The target was a DUF3846 domain-containing protein from Clostridia: MNDNNNLIRILIVEPQKQPYVKDIENDFRAMQAVVGGPIEYSYLTDDAHIYCNEEGKLLGLTGNRRIDNGDVIAGTFFICGDNGYGEDISLTDEQVAQYTERFKEPEYFSYKEMDNMVIARVKPAVNIDDFLAQMEFVQDDEEDLEL

The starting design was a 94-residue minibinder: MTVEEALELLVRKAEREGMHKSEFVKRALILYTIEKGLPPDLFVSVLARERDDGVVEVYVGYKPEDEELFFEVKEDLRRFLERVLGAPVILRPR

This is the structural model for those sequences.
Amino acid sequence: MNDNNNLIRILIVEPQKQPYVKDIENDFRAMQAVVGGPIEYSYLTDDAHIYCNEEGKLLGLTGNRRIDNGDVIAGTFFICGDNGYGEDISLTDEQVAQYTERFKEPEYFSYKEMDNMVIARVKPAVNIDDFLAQMEFVQDDEEDLEL
Amino acid sequence: MTVEEALELLVRKAEREGMHKSEFVKRALILYTIEKGLPPDLFVSVLARERDDGVVEVYVGYKPEDEELFFEVKEDLRRFLERVLGAPVILRPR
Repeated sequence: MNDNNNLIRILIVEPQKQPYVKDIENDFRAMQAVVGGPIEYSYLTDDAHIYCNEEGKLLGLTGNRRIDNGDVIAGTFFICGDNGYGEDISLTDEQVAQYTERFKEPEYFSYKEMDNMVIARVKPAVNIDDFLAQMEFVQDDEEDLEL
Repeated sequence: MTVEEALELLVRKAEREGMHKSEFVKRALILYTIEKGLPPDLFVSVLARERDDGVVEVYVGYKPEDEELFFEVKEDLRRFLERVLGAPVILRPR
């Protein structure tokens, strides 16, 4: 029960709220639960990185904070430490203080601002059958068109 | 099924379920490549946004080696997108 070997100390940043510290299991399921979906890595500093919801902007999640590359993260994100090899480790007390101060002021982004930042990635399709499969069309949709 | 019929399915799906402009244009780009016999991997990404004046700005990503092909089809693609979107289109590389 008291097995702290797999816990990491992270800083959670929710939209329009102050950051707060939490210990979570160091596994993808716990990380996905924090952000509410599949996780996406973002660079923060050489010794810490960000995880956020991979689909946050597409899902219309609330804009949270702008980061140094000009991007705005949609939805809840968290910060954990980086050991120089991209591994997830606990934040130190110094890092908690540093990043709490950096993200303490809530930021507000309009729905239109966030909506205008959505980029769609194109997956090749060689024919119409491939296209339909990507669109997740069901057979009933095709029959409604009386093909 | 024809490309025109597939476009009708796309429009109906977007109307029925809602679809972000970038997701809609992404799918229209795929159908465009099929119709014109272009390389399936010509377009790699798209950002589409509607301005307050109704113009749709479309930013298309492509591989560096495909730049010449993109500019060769750019105006035809822009006109295609105007027809599909029912709105004026400004088309630019990303």

The site centred on an extended stretch of the target, Val118 to Asn127, and the helices on either side. One helix presented the polar Asp115 and Asn116, and the other a hydrophobic face of Ile128, Phe131, Leu132 and Met135. The binder's first strand ran along the extended stretch, its Val44 and Val46 pairing backbone to backbone with target Val122 and Ala120. Its first two helices covered the hydrophobic face, while His20, in the loop between them, hydrogen-bonded to target Asp115. All the structures and outcomes here were computed, not measured.

In round 1, the predicted outcome of His20→Ser, Pro40→Ala and Glu50→Arg was a large loss of affinity. The variant could not be placed reliably on the target, so there were no new contacts to inspect. Binder His20 had touched target Asp115 and Val118, and Pro40 had rested on target Val126. Shortening both may have cost useful surface, but their effects could not be separated from the charge reversal at position 50.

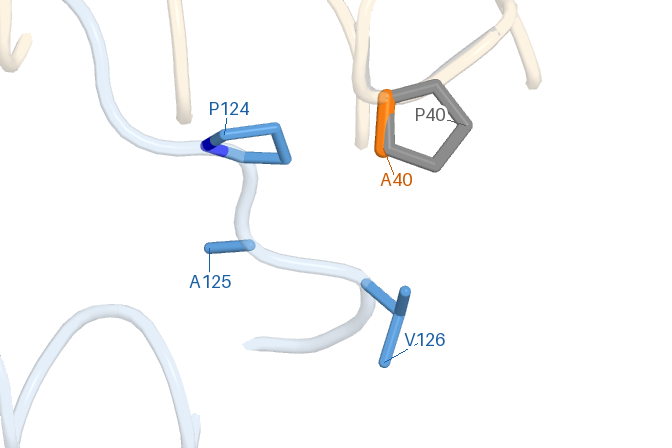
Binder Pro40→Ala is shown beside target Pro124, Ala125 and Val126, with the old side chain gray, the new one orange and the target's residues blue. Throughout, dashed lines are the polar contacts of just the one model drawn; the text goes by what most predictions agree on, which may be fewer bonds.

When we introduced His20→Tyr, Lys26→Ala and Ile30→Val in round 2, the model showed tighter binding. The tyrosine lay against target Lys57, Gly60, Tyr111, Met114, Asp115 and Val118 and hydrogen-bonded to the backbone of Leu61, bridging two segments far apart in sequence. Its neighbours Met19 and Lys21 gained backbone hydrogen bonds to target Tyr111 and Asp115. In the binder's second helix, the smaller Ala26 kept contact with target Val122, and Val30 with Phe131. The tyrosine looked the likeliest contributor, though this round did not isolate it. All three substitutions were carried forward in the current lead.

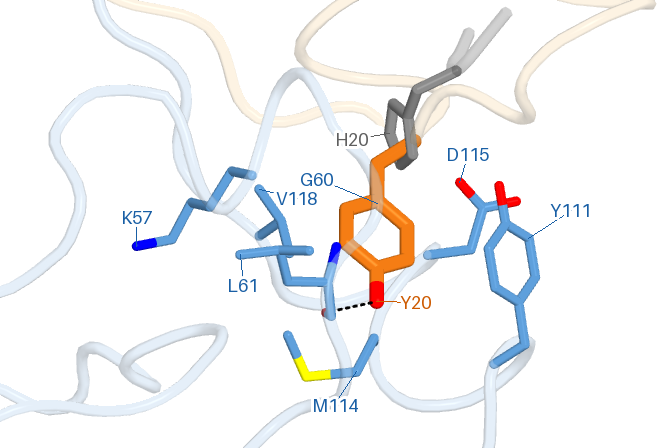
Binder His20→Tyr is shown among target Lys57, Gly60, Leu61, Tyr111, Met114, Asp115 and Val118.

Introducing Met19→Leu, Tyr20→Ser and Arg27→Ser in round 3 lowered predicted binding to the target. Neither new loop residue made a lasting contact. In the second helix, Ser27 still touched target Phe131 but lacked the arginine's reach to Leu58, Gln134 and Met135. Any of these losses could have contributed.

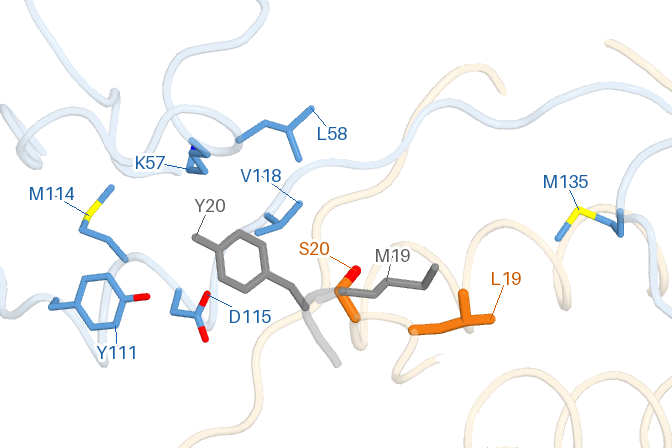
Binder Tyr20→Ser and Met19→Leu are shown with target Lys57, Leu58, Tyr111, Met114, Asp115, Val118 and Met135.

For Tyr20→Ser alone, in round 4, the prediction was a loss of affinity. Serine kept none of the tyrosine's contacts, and the backbone hydrogen bonds from binder Met19 and Lys21 disappeared too. This isolated the value of Tyr20. A hydroxyl on a short side chain was apparently no substitute for a ring that filled the space and steadied the surrounding loop.

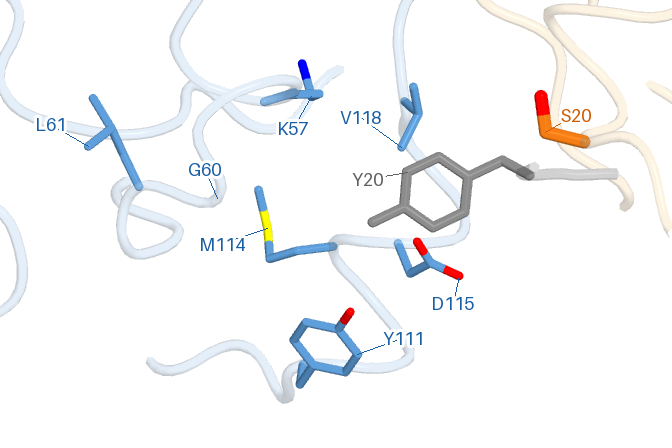
Binder Tyr20→Ser is shown among target Lys57, Gly60, Leu61, Tyr111, Met114, Asp115 and Val118.

With Tyr20→Leu, Ser22→Leu and Asp41→Phe in round 5, what we saw was much looser predicted binding. No dependable arrangement of the complex emerged. Leucine could reproduce neither the tyrosine's side-chain hydrogen bond nor the one from binder Ser22 to the backbone of target Val118, which may explain part of it. Binder Asp41 had only grazed target Pro124.

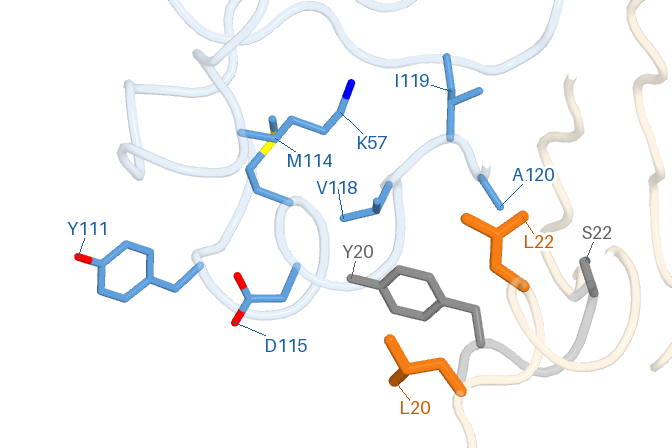
Binder Tyr20→Leu and Ser22→Leu are shown with target Lys57, Tyr111, Met114, Asp115 and Val118 to Ala120.

Introducing Tyr20→Lys, Leu31→Phe and Asp41→Asn in round 6 sharply lowered modelled binding. Lys20 formed a salt bridge with target Asp115 but gave up the ring's packing. Phe31 reached target Ile128 as well as Phe131, and Asn41 stayed marginal. A new charge pair seemed poor compensation for a well-seated aromatic ring.

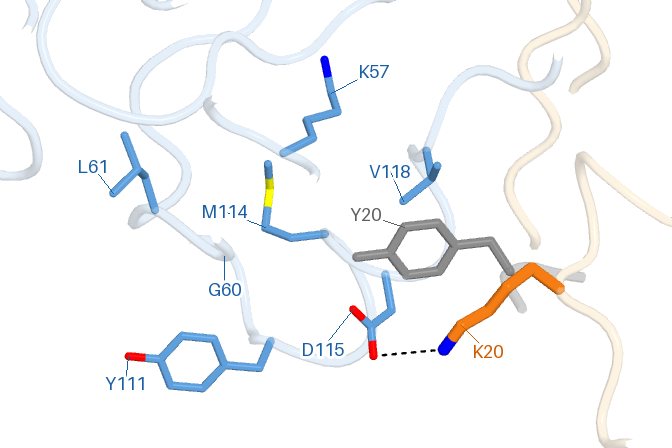
Binder Tyr20→Lys is shown among target Lys57, Gly60, Leu61, Tyr111, Met114, Asp115 and Val118.

Round 7 combined Glu5→Trp, Lys21→Asn and Ile34→Ala, and the predicted outcome was a large loss of affinity. The tryptophan, on the binder's first helix, found target Leu132 and Leu145. However, Asn21 let go of target Asp115, and Ala34 fell short of Asn127 and Ile128, where the isoleucine had rested. The added surface apparently could not offset losses at both ends of the second helix.

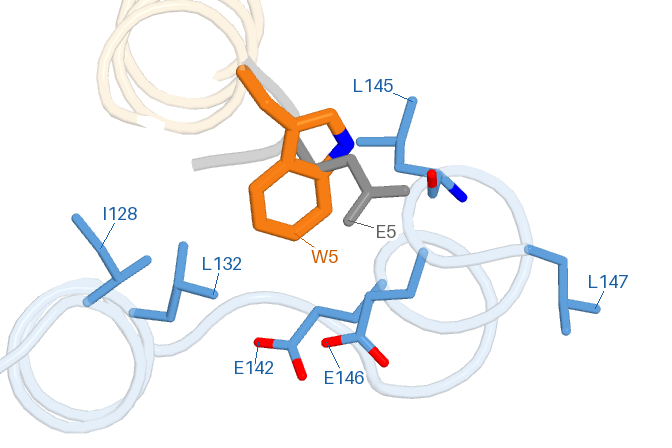
Binder Glu5→Trp is shown with target Ile128, Leu132, Glu142 and Leu145 to Leu147.

When we introduced Glu50→Asn in round 8, the computed binding was tighter. At this position on the first strand, glutamate had offered only a backbone hydrogen bond to target Asn116. Asparagine kept it and added side-chain hydrogen bonds to target Asp115 and Asn116. A neutral amide, able to donate as well as accept, plausibly suited the neighbourhood of an aspartate better than another carboxylate did. This variant became the current lead.

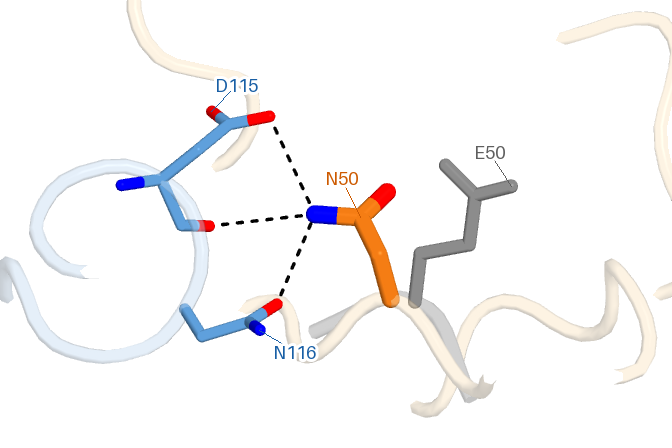
Binder Glu50→Asn is shown beside target Asp115 and Asn116.

Introducing Tyr20→Lys, Ser22→Ile and Ile34→Met in round 9 greatly reduced predicted binding. The binder's placement was too uncertain to read contacts from. As in round 5, the ring at position 20 and the hydroxyl at position 22 had gone together, and a branched isoleucine may also have crowded target Val118.

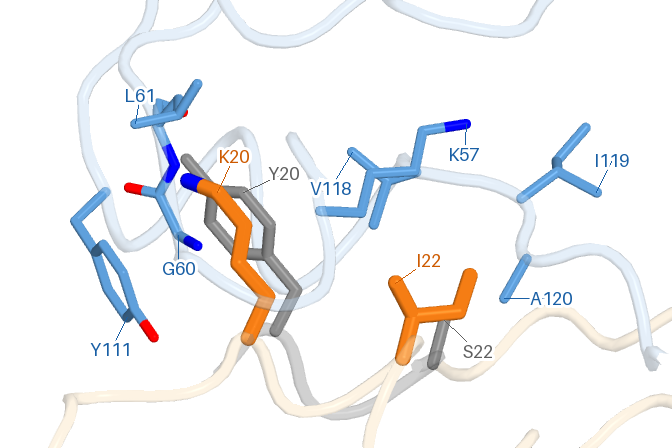
Binder Tyr20→Lys and Ser22→Ile are shown with target Lys57, Gly60, Leu61, Tyr111 and Val118 to Ala120.

For Lys21→Leu in round 10, the calculation gave a large loss of affinity. The backbone hydrogen bond to target Asp115 vanished, and binder Met19 came away from target Leu58 and Tyr111. Leucine has the same backbone atoms as lysine, so the effect was probably indirect. A hydrophobic side chain near the acidic Asp115 may have unseated the adjoining loop.

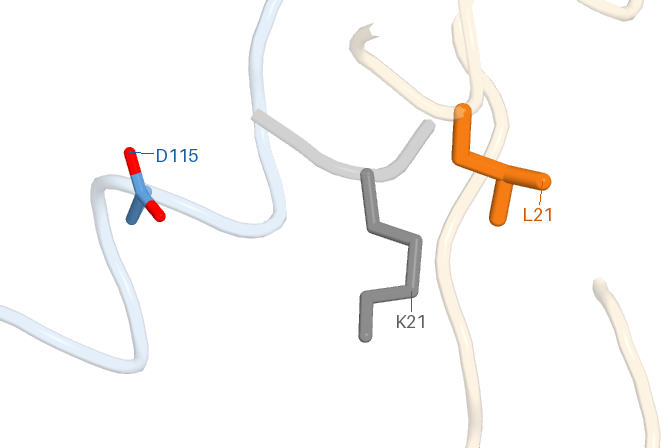
Binder Lys21→Leu is shown beside target Asp115.

With Leu9→Ile, Lys21→Asn and Arg94→Tyr in round 11, the model showed much looser binding. On the first helix, Ile9 touched target Leu132 in place of Phe137, Asp141 and Leu145, while the terminal Tyr94 only brushed target Ile119. This time Asn21 kept the backbone bond to Asp115, so preserving that bond was not enough in itself.

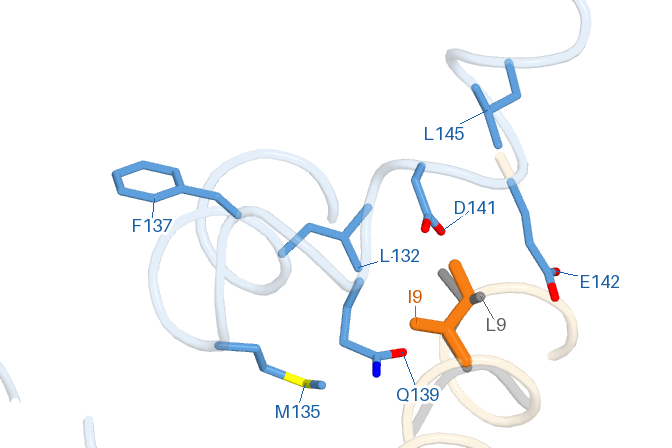
Binder Leu9→Ile is shown with target Leu132, Met135, Phe137, Gln139, Asp141, Glu142 and Leu145.

Introducing Arg49→Phe in round 12 lowered predicted binding steeply. The arginine, on the first strand, had hardly met target Asn116, whereas phenylalanine settled against target Arg66 and Met117. The whole binder shifted, and its Leu9 lost target Phe137, Asp141 and Leu145. A locally attractive contact seemed to have been bought at the expense of the wider fit.

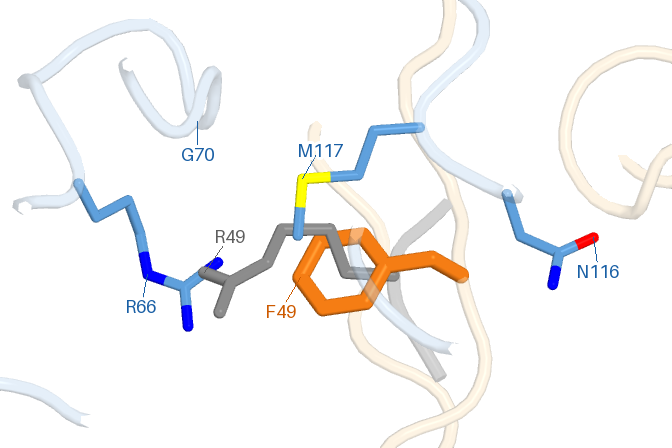
Binder Arg49→Phe is shown with target Arg66, Gly70, Asn116 and Met117.

In round 13, Lys21→Leu, Phe43→Leu and Asn50→Glu gave a large predicted loss of affinity. Binder positions 21 and 50 both disengaged from the target's Asp115 and Asn116 patch, and Leu43 made little of the phenylalanine's contact with target Val122. Leu21 and Glu50 had each been the poorer option in a single comparison, so little could be concluded about Leu43.

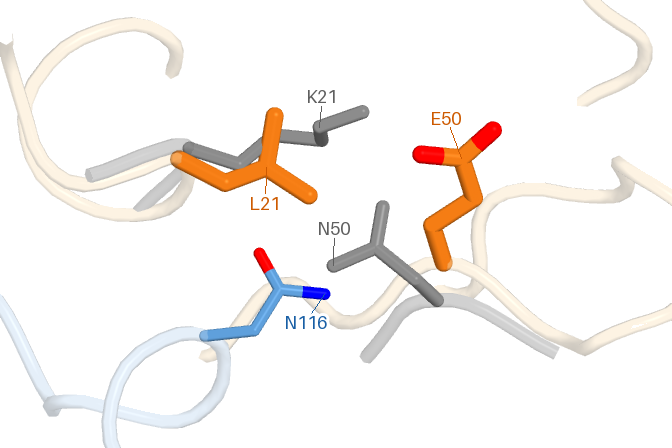
Binder Asn50→Glu and Lys21→Leu are shown with target Asn116.

When we introduced Glu5→Ser in round 14, predicted binding held about steady. Both side chains merely skimmed target Leu145, as befits a position at the rim. The backbone hydrogen bond between binder Tyr20 and target Lys57 dropped out at no evident cost. The current lead kept its glutamate.

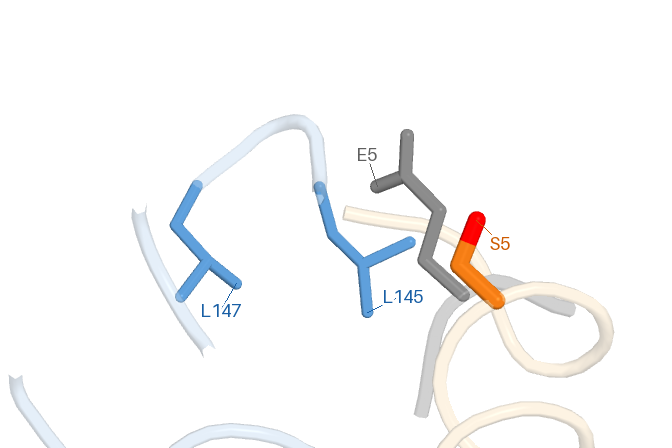
Binder Glu5→Ser is shown beside target Leu145 and Leu147.

Introducing Glu5→His, Tyr20→Arg and Leu31→Met in round 15 greatly lowered computed binding. His5 remained peripheral and Met31 stayed on target Phe131. Arg20 paired with target Asp115 and touched Val118, but no longer spanned across to the segment from Lys57 to Leu61. As with lysine, losing that bridge was the likeliest cause.

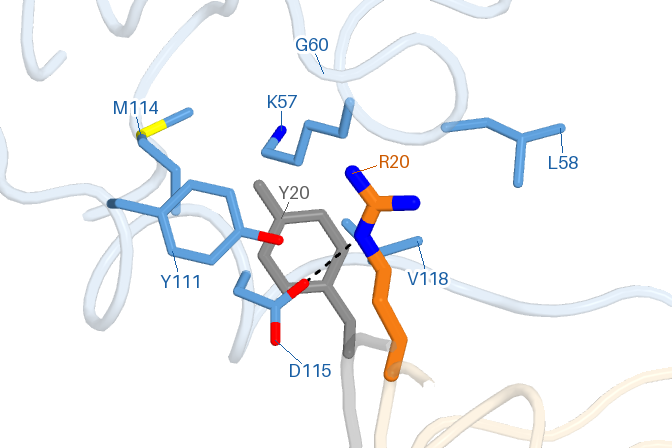
Binder Tyr20→Arg is shown among target Lys57, Leu58, Gly60, Tyr111, Met114, Asp115 and Val118.

For Thr2→Ile, Lys21→Arg and Glu23→Pro in round 16, the predicted outcome was a loss of affinity. The local contacts did not explain it: Ile2 stayed marginal, Arg21 kept the bond to target Asp115, and Pro23 retained target Lys57 and Leu58 while adding Ala120. Contacts were instead lost along the binder's first helix, at Leu9 and Lys13.

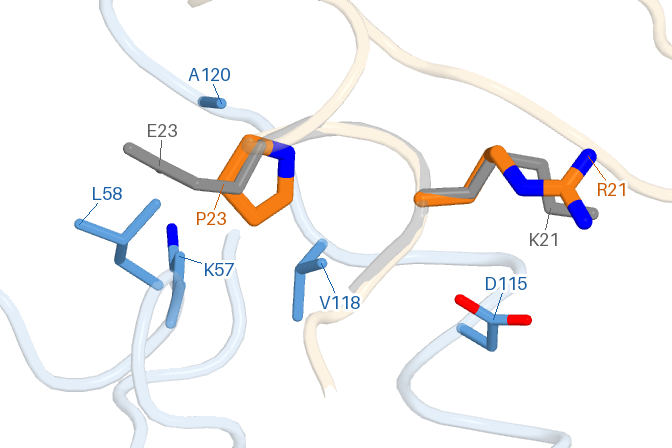
Binder Glu23→Pro and Lys21→Arg are shown with target Lys57, Leu58, Asp115, Val118 and Ala120.

With Tyr20→Ser, Glu23→Arg and Phe43→Trp in round 17, we saw much looser modelled binding. Ser20 again made no stable contact, while Trp43 stayed on target Val122. Arg23 left target Lys57 and Leu58, perhaps repelled by the lysine, which could have compounded the loss of the tyrosine.

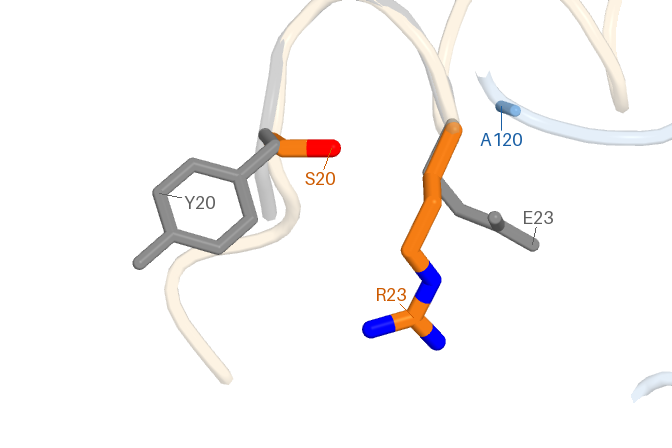
Binder Tyr20→Ser and Glu23→Arg are shown with target Ala120.

Introducing Tyr32→Phe, Phe43→Leu and Ser45→Asp in round 18 raised predicted binding to the target. On the first strand, Asp45 leaned on target Ile119, which the serine had only grazed. Leu43 eased away from target Val122, and position 32 in the second helix remained outside the interface. Elsewhere, binder Arg12 and Tyr20 gained hydrogen bonds to the backbones of target Asp144 and Gly60, and binder Glu17 met target Leu58. The modest local changes did not clearly account for the gain, which may have reflected a subtle resettling of the binder. No single substitution could be credited, and all three were kept.

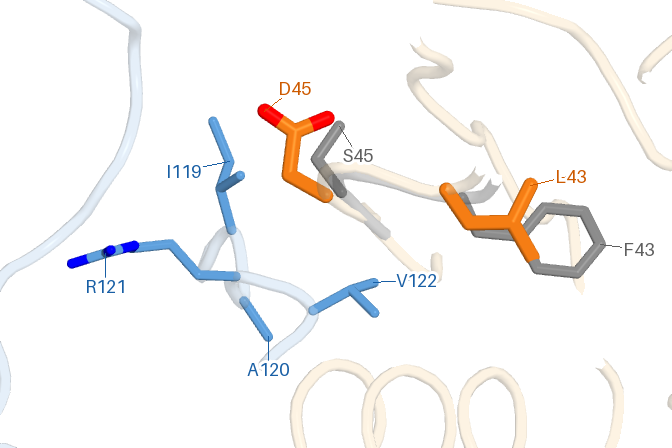
Binder Ser45→Asp and Phe43→Leu are shown along target Ile119, Ala120, Arg121 and Val122.

That variant was the best of the run, with a confidently modelled interface and far better predicted binding than the start. It carried His20→Tyr, Lys26→Ala, Ile30→Val, Tyr32→Phe, Phe43→Leu, Ser45→Asp and Glu50→Asn.

Its sequence was: MTVEEALELLVRKAEREGMYKSEFVARALVLFTIEKGLPPDLLVDVLARNRDDGVVEVYVGYKPEDEELFFEVKEDLRRFLERVLGAPVILRPR

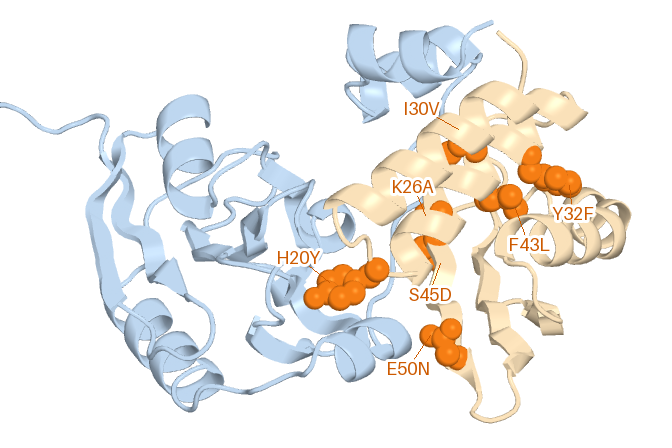
The whole final complex is shown with the target pale blue, the binder pale orange and the side chains that differ from the start as orange spheres.

Taken together, the predictions favored a tyrosine at binder position 20, with its ring between the target's Lys57 and Met114 regions and its hydroxyl on the target backbone. They also favored lysine over leucine at position 21, and a neutral amide over an acid at position 50, both facing the target's Asp115 and Asn116 patch. The rest of the interface was less directly tested. It rested on backbone pairing through binder Val44 and Val46, a small hydrogen-bonding Ser22, and hydrophobic side chains at binder positions 9, 30, 31 and 34 over the target's Ile128, Phe131 and Phe137 surface. The models disfavored variants with small, aliphatic or positively charged residues at position 20, bulky ones at 22 (tried only alongside loss of the tyrosine), or phenylalanine at 49. New contacts were worth little in these predictions when they came with the Tyr20 loop or the first helix losing its hold on the target.